# Tuning a nanobody against ureidoglycolate hydrolase

The target, ureidoglycolate hydrolase from Eubacteriales (possibly one domain of it): MIRLESITAENFKAYGTVLEFPENYGDTFYIVDTETDQPWRVAVFRYSSKEIKVVENHPTSKESFEPLKGITVLLAAEHEDPENYRAFVLDKPVCLKKGVWHQVMALTPEAQVKITENLEVPSEFYEYAVPKSVFLTDDSGK

The starting binder, a nanobody of 114 residues: DVQLQESGGGLVQAGGSLRLSCAASGSISDLNLMGWWRQAPGKEREFVARITRKGSIRLADSVKGRFTISIDSAENTLALQMNRLKPEDTAVYYCFAYSRGSYWGQGTQVTVSS

The predicted pose of the binder on its target:
Amino acid sequence: MIRLESITAENFKAYGTVLEFPENYGDTFYIVDTETDQPWRVAVFRYSSKEIKVVENHPTSKESFEPLKGITVLLAAEHEDPENYRAFVLDKPVCLKKGVWHQVMALTPEAQVKITENLEVPSEFYEYAVPKSVFLTDDSGK
Amino acid sequence: DVQLQESGGGLVQAGGSLRLSCAASGSISDLNLMGWWRQAPGKEREFVARITRKGSIRLADSVKGRFTISIDSAENTLALQMNRLKPEDTAVYYCFAYSRGSYWGQGTQVTVSS
């Protein structure tokens, strides 16, 4: 059973940054993250999958995820152990650190995100023995 | 959009061998990885084996030493050689391809009799 969390800067800090202003920030423009010296791309990605079978990481590229349509679950794990994952409702846009294991699935019939990352994105892959999925449970522990 | 078609399934006695094949509609060299998952009756679909575009192979622990995954570039097919089959290997075997999105074949039945 996967526990879903809302995103906060604190609970997401192991995986990346949240695209938001710092508390009490005095200006109207804040650079959350940067990539220097690398060509980049912006893409949209849509999906209807209700389970995650493969996670990937990008050793040389950060990757931002901005929700566009539907409700997305983002699964993330630190590079050392893809089995030690957490699952978030993508209720805030984020930028993943290099090497963070991740994948998305849709809670709605379809979901869509905007992605920003390097133009060239070498990747590593990890396949779960049993697909991960999300469902709601009540307080009865089921 | 990638279309996948499995072949080679069937009935075999325990200890026997089968070779599954998967034909892809586009060049398999353009995919990040291809692999095999299986689903036994009453169980969830589970990972079996995969090979990446760069040739990196991963096998489930339950099949290591018995199954071999390979790509035939000339025929544009993915293969799974299954040796020393056990009744526990009985399942529908699905060809799988991944390149941002996931693509599945329709499955081929493998039945291992005791």
């Amino acid at each position: 059973m996967i526990r879903l969390e809302s995103i906060t800067a604190e609970n997401f800090k192991a995986y990346g940054t949240v695209l938001e202003f710092p508390e009490n920030y005095g200006d109207t423009f804040y650079i959350v993250d940067t990539e220097t010296d690398q060509p980049w791309r912006v893409a949209v990605f849509r999906y209807s999958s209700k389970e995650i079978k493969v996670v990937e990481n990008h050793p040389t590229s950060k990757e931002s995820f901005e929700p566009l349509k539907g409700i997305t679950v983002l699964l993330a794990a630190e590079h050392e152990d893809p089995e030690n994952y957490r699952a978030f409702v993508l209720d805030k846009p984020v930028c993943l650190k290099k090497g963070v294991w991740h994948q998305v699935m849709a809670l709605t019939p379809e979901a869509q995100v905007k992605i920003t990352e390097n133009l060239e994105v070498p990747s590593e892959f990890y396949e779960y023995a049993v697909p991960k999925s999300v469902f709601l449970t009540d307080d009865s522990g089921k | 959009d990638v279309q996948l078609q499995e072949s080679g399934g069937g009935l075999v006695q325990a200890g026997g061998s089968l070779r599954l094949s998967c034909a892809a509609s586009g060049s398999i060299s353009d995919l990040n990885l291809m692999g095999w998952w299986r689903q036994a009756p009453g169980k969830e679909r589970e990972f079996v084996a995969r090979i990446t575009r760069k040739g990196s192979i991963r096998l489930a622990d339950s099949v290591k030493g018995r199954f071999t995954i390979s790509i035939d570039s000339a025929e544009n097919t993915l293969a799974l050689q299954m040796n020393r089959l056990k009744p526990e290997d009985t399942a529908v075997y699905y060809c799988f391809a991944y390149s941002r999105g996931s693509y599945w074949g329709q499955g081929t039945q493998v039945t291992v009799s005791s």

Numbering runs sequentially along each chain and follows no antibody scheme. On the target, the site included strand residues R41, F45, V54, E56, Q103, E117, F125, Y126 and E127, and loop residues K53 and A129 to P131. The nanobody approached it with all three CDR loops and part of its framework. Every structure and binding outcome here was computed, and none was measured. Mutations always refer to the binder, and each mutant was built on and compared with the current lead, the best design up to that point.

## CDR1 and the target's F125

After N32V, the binder was predicted to hold the target far more tightly than the starting design did. Both side chains rested against the target's F125, and a nonpolar valine is a plausible partner for that ring. Elsewhere, binder E44 left target V130, R58 stopped nestling against target E127, and R100 lost its salt bridge to target E117, so the contacts did not readily explain the gain. This mutant became the current lead.

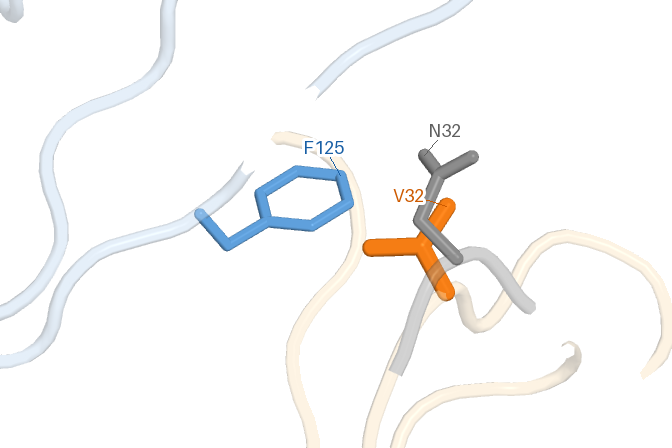
N32V beside target F125, with the old side chain gray, the new one orange and target residues blue. Each close-up shows one of several predicted models, with close polar atoms joined by dashes; the text follows the consensus of the predictions, so the two can differ.

## CDR3, CDR2 and the target's strands

Predicted affinity following Y98Q decreased sharply. In CDR3, Y98 had lain against the target's V54 and F125 while hydrogen bonding to its E56 and Q103. The mutant could not be placed reliably on the target. Glutamine can form hydrogen bonds, but probably lacked the reach and flat surface to do both jobs.

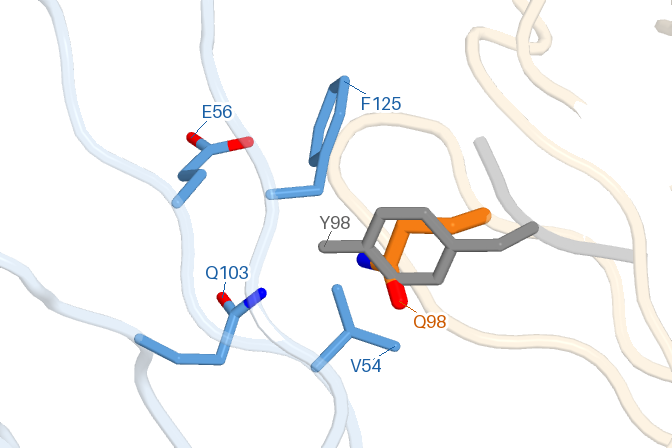
Y98Q with target V54, E56, Q103 and F125.

The binder bearing R58N/S102G was expected to stick far worse than the current lead, and its position was uncertain. R58, in CDR2, had leaned on the target's Y126 and held E127 through a salt bridge and a backbone hydrogen bond. S102, in CDR3, had made no lasting contact. Losing the arginine was the likelier cause, although the glycine might also have loosened its loop.

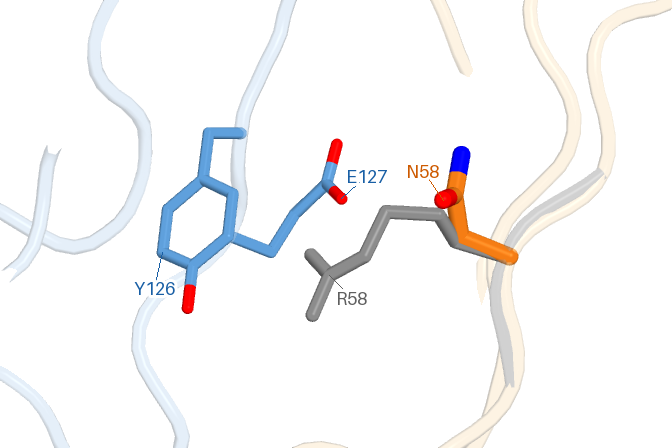
R58N near target Y126 and E127, with the mutant laid onto the earlier pose.

After S102Y, the modelled grip was tighter than the current lead's. Where serine had contributed no stable contact, tyrosine settled against the target's K53 and V54 and hydrogen bonded to the K53 backbone. Binder Y98 also gained packing against target E56. The larger side chain apparently covered unused surface, and it was carried forward alongside V32.

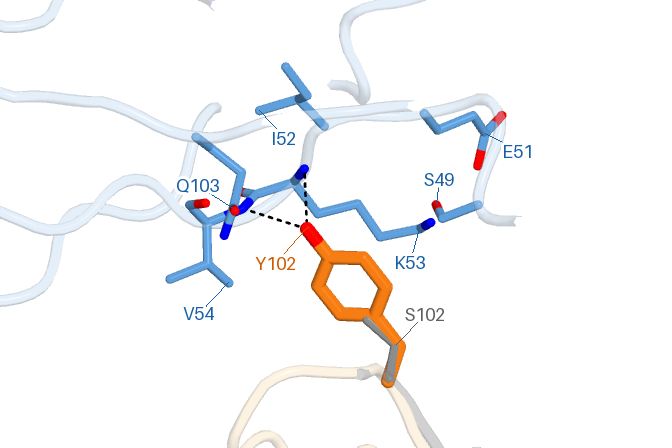
S102Y with target S49, E51, I52, K53, V54 and Q103.

## The strand from F125 to E127

Computed affinity following L33G fell steeply. This CDR1 leucine had pressed against the target's F125, and with glycine no dependable complex emerged. Removing the side chain presumably took away a hydrophobic partner for the ring and may have made the loop floppier.

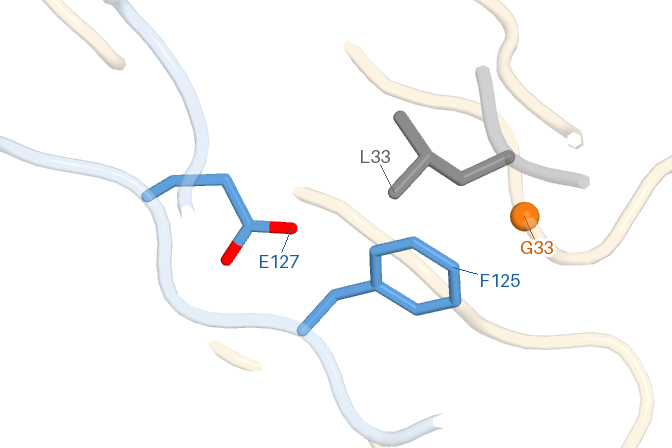
L33G near target F125 and E127.

The binder bearing R50T/R58H was predicted to bind far worse, with no clear docking position. Both CDR2 arginines had formed salt bridges with the target's E127, and R50 had also hydrogen bonded to the F125 backbone. Short threonine and mostly neutral histidine were unlikely to replace those interactions, though their separate costs remained unknown.

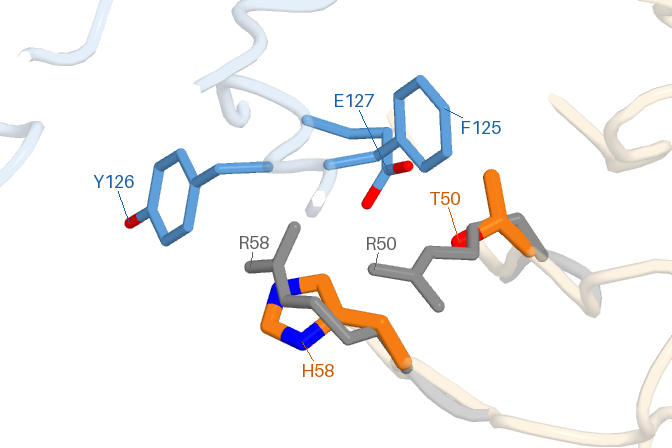
R50T/R58H near target F125, Y126 and E127, superimposed on the earlier pose.

## CDR3 and its neighbours around V54

After F96A, the predicted hold was much looser. F96, in CDR3, had touched the target's V54, whereas alanine kept no regular contact. Binder R58 gained packing against target E127, but W37 lost target V130, and Y98 lost both its packing and its hydrogen bond with target E56. These wider changes suggested that the phenyl ring helped position its neighbours.

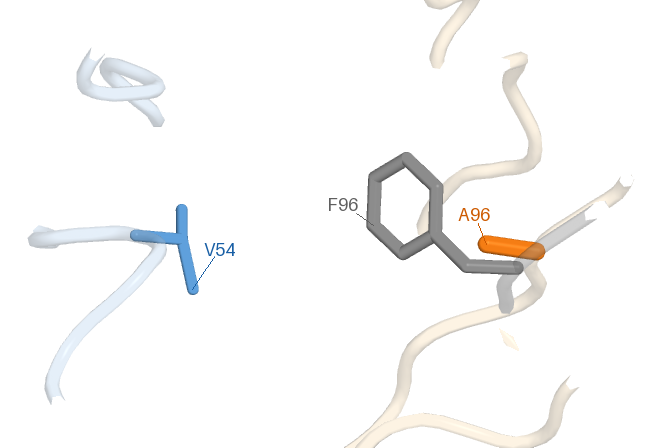
F96A beside target V54.

Modelled affinity following R58K/R100Y dropped heavily, and the binding geometry was unresolved. R58 had engaged the target's Y126 and E127, while R100, in CDR3, had lain against target F45, close to the like charge of target R41. Tyrosine would remove that repulsion, but any benefit was invisible in this pair.

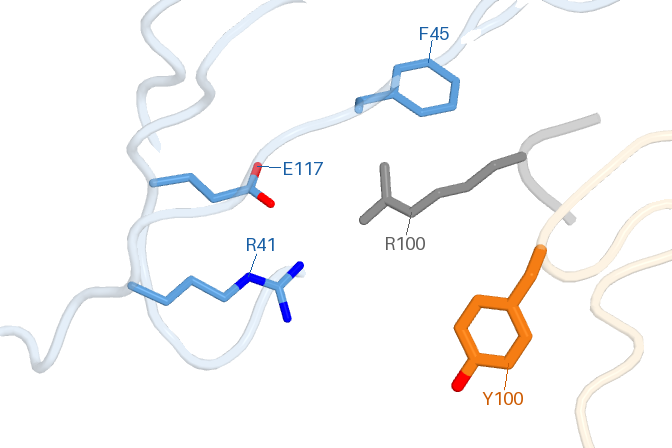
R100Y near target R41, F45 and E117, overlaid on the earlier pose.

## CDR1 and CDR2 beside F125

The binder bearing V32N/R53S was predicted to stick better than the current lead. The restored asparagine met the target's F125 as valine had, and neither arginine nor serine at CDR2 position 53 made a persistent contact. The contacts therefore offered no explanation, and neither mutation could be credited alone. Both were kept, giving a lead with N32, S53 and Y102.

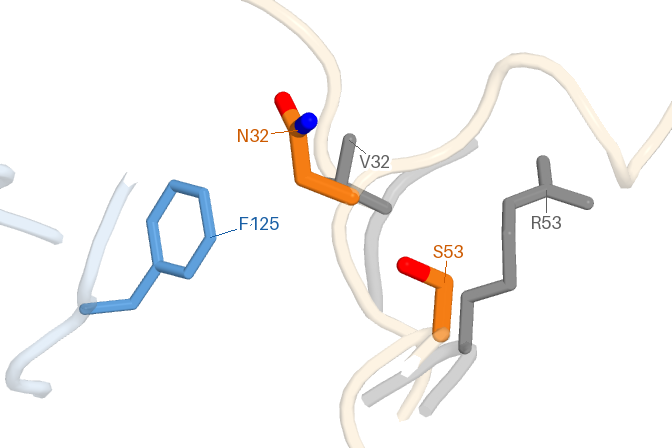
V32N/R53S with target F125.

After T52R/F96I, the binder was expected to hold on far more loosely, and it could not be docked convincingly. In the lead, T52 of CDR2 only grazed the target's F125, and F96 only grazed its V54. The long arginine might have crowded the interface, or isoleucine might have been a poor substitute for the ring, as alanine had been.

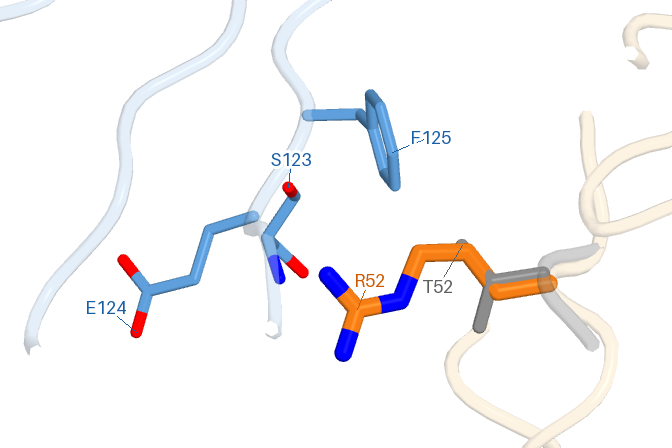
T52R near target S123, E124 and F125, with the mutant placed on the earlier pose.

Predicted affinity following T52M decreased. Methionine made fuller contact with the target's F125 than threonine had, and binder R58 gained packing against target E127. The added contacts did not account for the decline, a reminder that touching more surface need not improve a design.

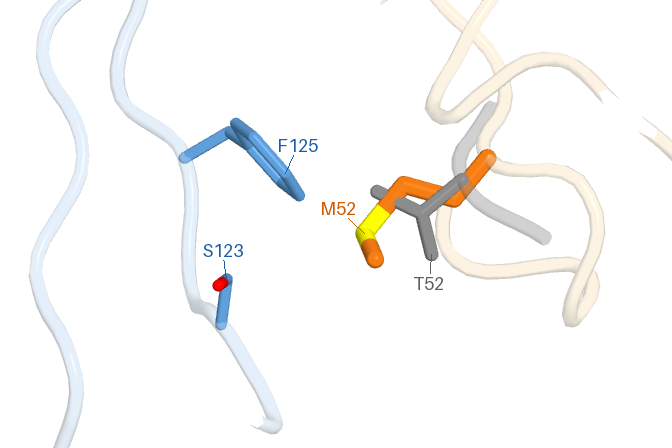
T52M with target S123 and F125.

## The CDR3 side of the site

The binder bearing Y98I/R100Y was computed to stick far worse, and no trustworthy arrangement was found. Isoleucine could not supply Y98's hydrogen bonds to the target's E56 and Q103. Tyrosine could not form the salt bridge that R100 made with target E117 in this lead. Either loss could have mattered.

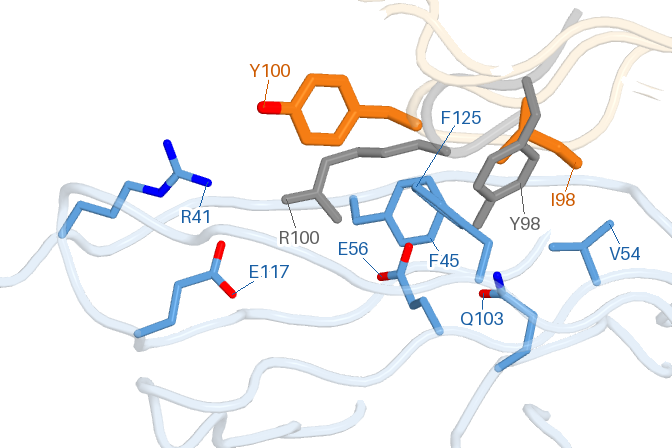
Y98I/R100Y with target R41, F45, V54, E56, Q103, E117 and F125.

After Y98H/Y102L, the predicted hold was again far looser, with the binder's placement in doubt. The two tyrosines had both contacted the target's V54, with Y102 also hydrogen bonding to the backbone of target K53 and V54. Histidine is shorter than tyrosine and leucine has no ring, so both contact patches may have suffered.

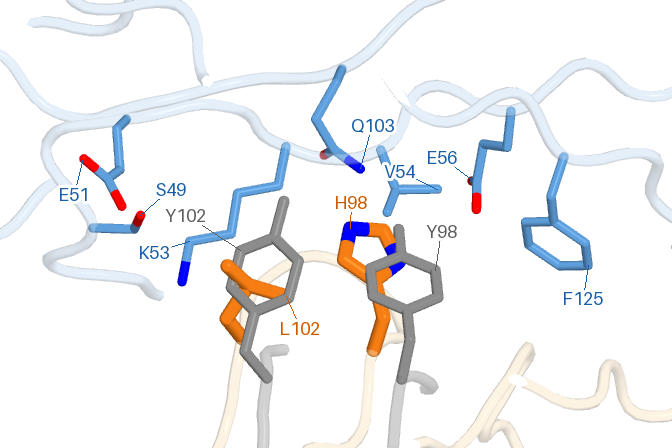
Y98H/Y102L with target S49, E51, K53, V54, E56, Q103 and F125.

## Rings and charges across the interface

Expected affinity following L33R/R50H decreased greatly, and the complex was poorly defined. The pair put a charge where leucine had met the target's F125 and removed R50's salt bridge with target E127. Both changes looked chemically unfavorable, but their effects could not be separated.

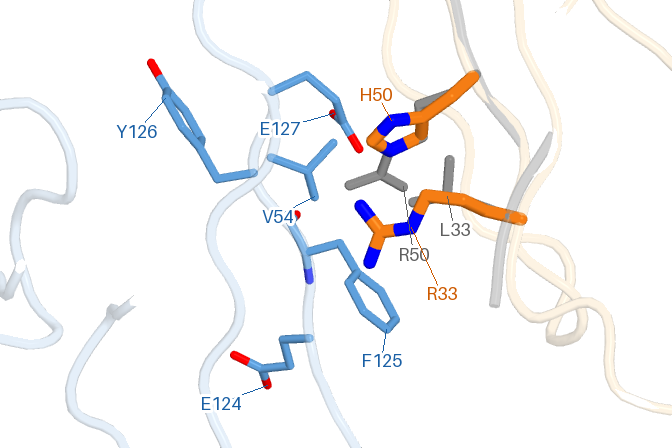
L33R/R50H near target V54, E124, F125, Y126 and E127, shown on the earlier pose.

The binder bearing Y102F was predicted to stick about as well as the current lead, which was retained. Phenylalanine still covered the target's K53 and V54, but the hydrogen bonds to their backbone disappeared, as did the one from binder Y98 to target E56. The ring, more than the hydroxyl, therefore seemed to matter at position 102.

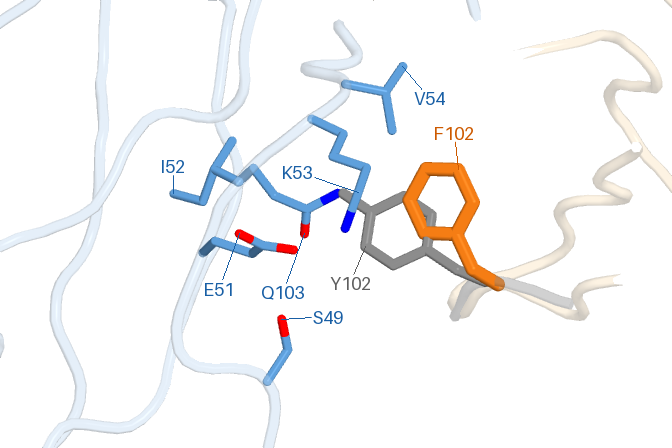
Y102F with target S49, E51, I52, K53, V54 and Q103.

After L33K, the modelled hold was far weaker, and no credible binding mode remained. Lysine's charged tip was probably a poor match for the target's F125. Together with L33G, this pointed to a need for nonpolar bulk here.

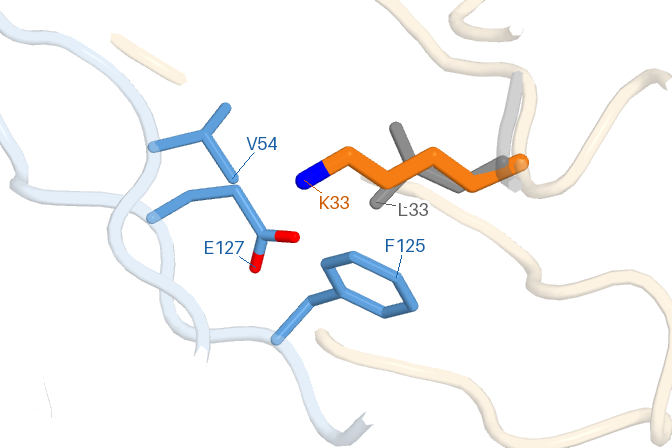
L33K near target V54, F125 and E127, laid over the earlier pose.

Computed affinity following R58K fell sharply. Lysine kept the salt bridge and backbone hydrogen bond to the target's E127 but lost contact with Y126. Charge alone was apparently insufficient, perhaps because arginine's flat guanidinium group fits against a neighbouring residue better than lysine's amine does.

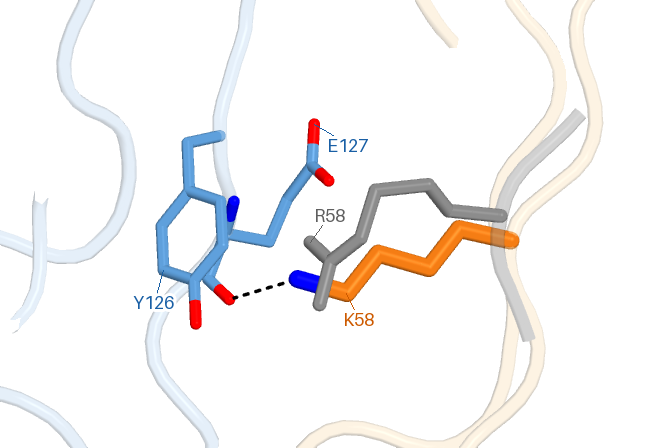
R58K with target Y126 and E127.

The binder bearing N32I was predicted to stick worse than the current lead. Isoleucine still touched the target's F125, but binder Y98 lost its hydrogen bond to target E56. Since valine had helped in the starting design, the preference here may depend on exact size or on the surrounding sequence.

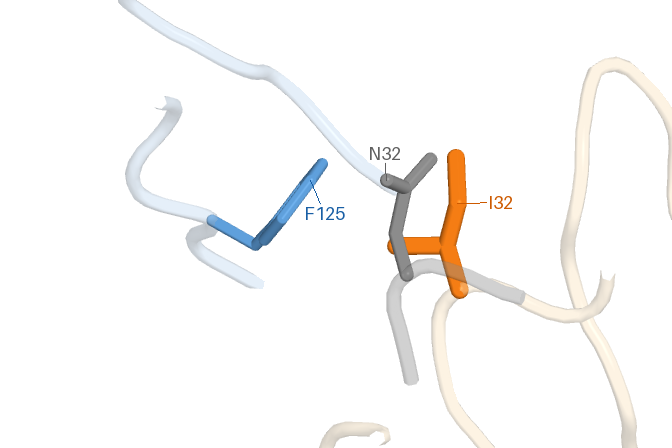
N32I beside target F125.

## What this target wants

The best design carried R53S and S102Y. It had a confidently modelled interface and was predicted to bind far better than the starting nanobody.

Its sequence: DVQLQESGGGLVQAGGSLRLSCAASGSISDLNLMGWWRQAPGKEREFVARITSKGSIRLADSVKGRFTISIDSAENTLALQMNRLKPEDTAVYYCFAYSRGYYWGQGTQVTVSS

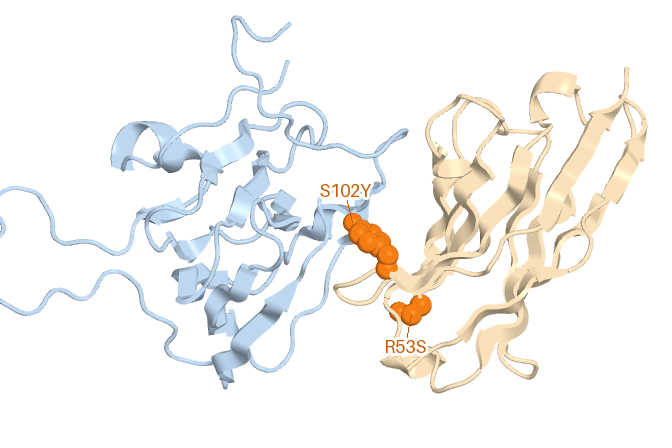
The final complex, with the target pale blue, the binder pale orange and side chains that differ from the start as orange spheres.

The predictions favored arginine at binder positions 50 and 58, facing the target's E127 and the adjacent backbone. Even lysine was a poor replacement at 58, while R50 was only ever changed in pairs. They also favored leucine at 33 against target F125, tyrosine at 98 to reach target V54, F125, E56 and Q103, and tyrosine or phenylalanine at 102 over target K53 and V54.

F96 appeared worth keeping despite its light contact. R100, beside target F45 and E117, was never changed alone. Framework residues W37, F47 and W104 completed the interface along target K53, E127, A129 and P131, but went untested.

The predictions disfavored glycine or a positive charge at 33, loss of the tyrosine at 98, alanine at 96 and longer side chains at 52. At 32, they gave no simple rule that more hydrophobic was better.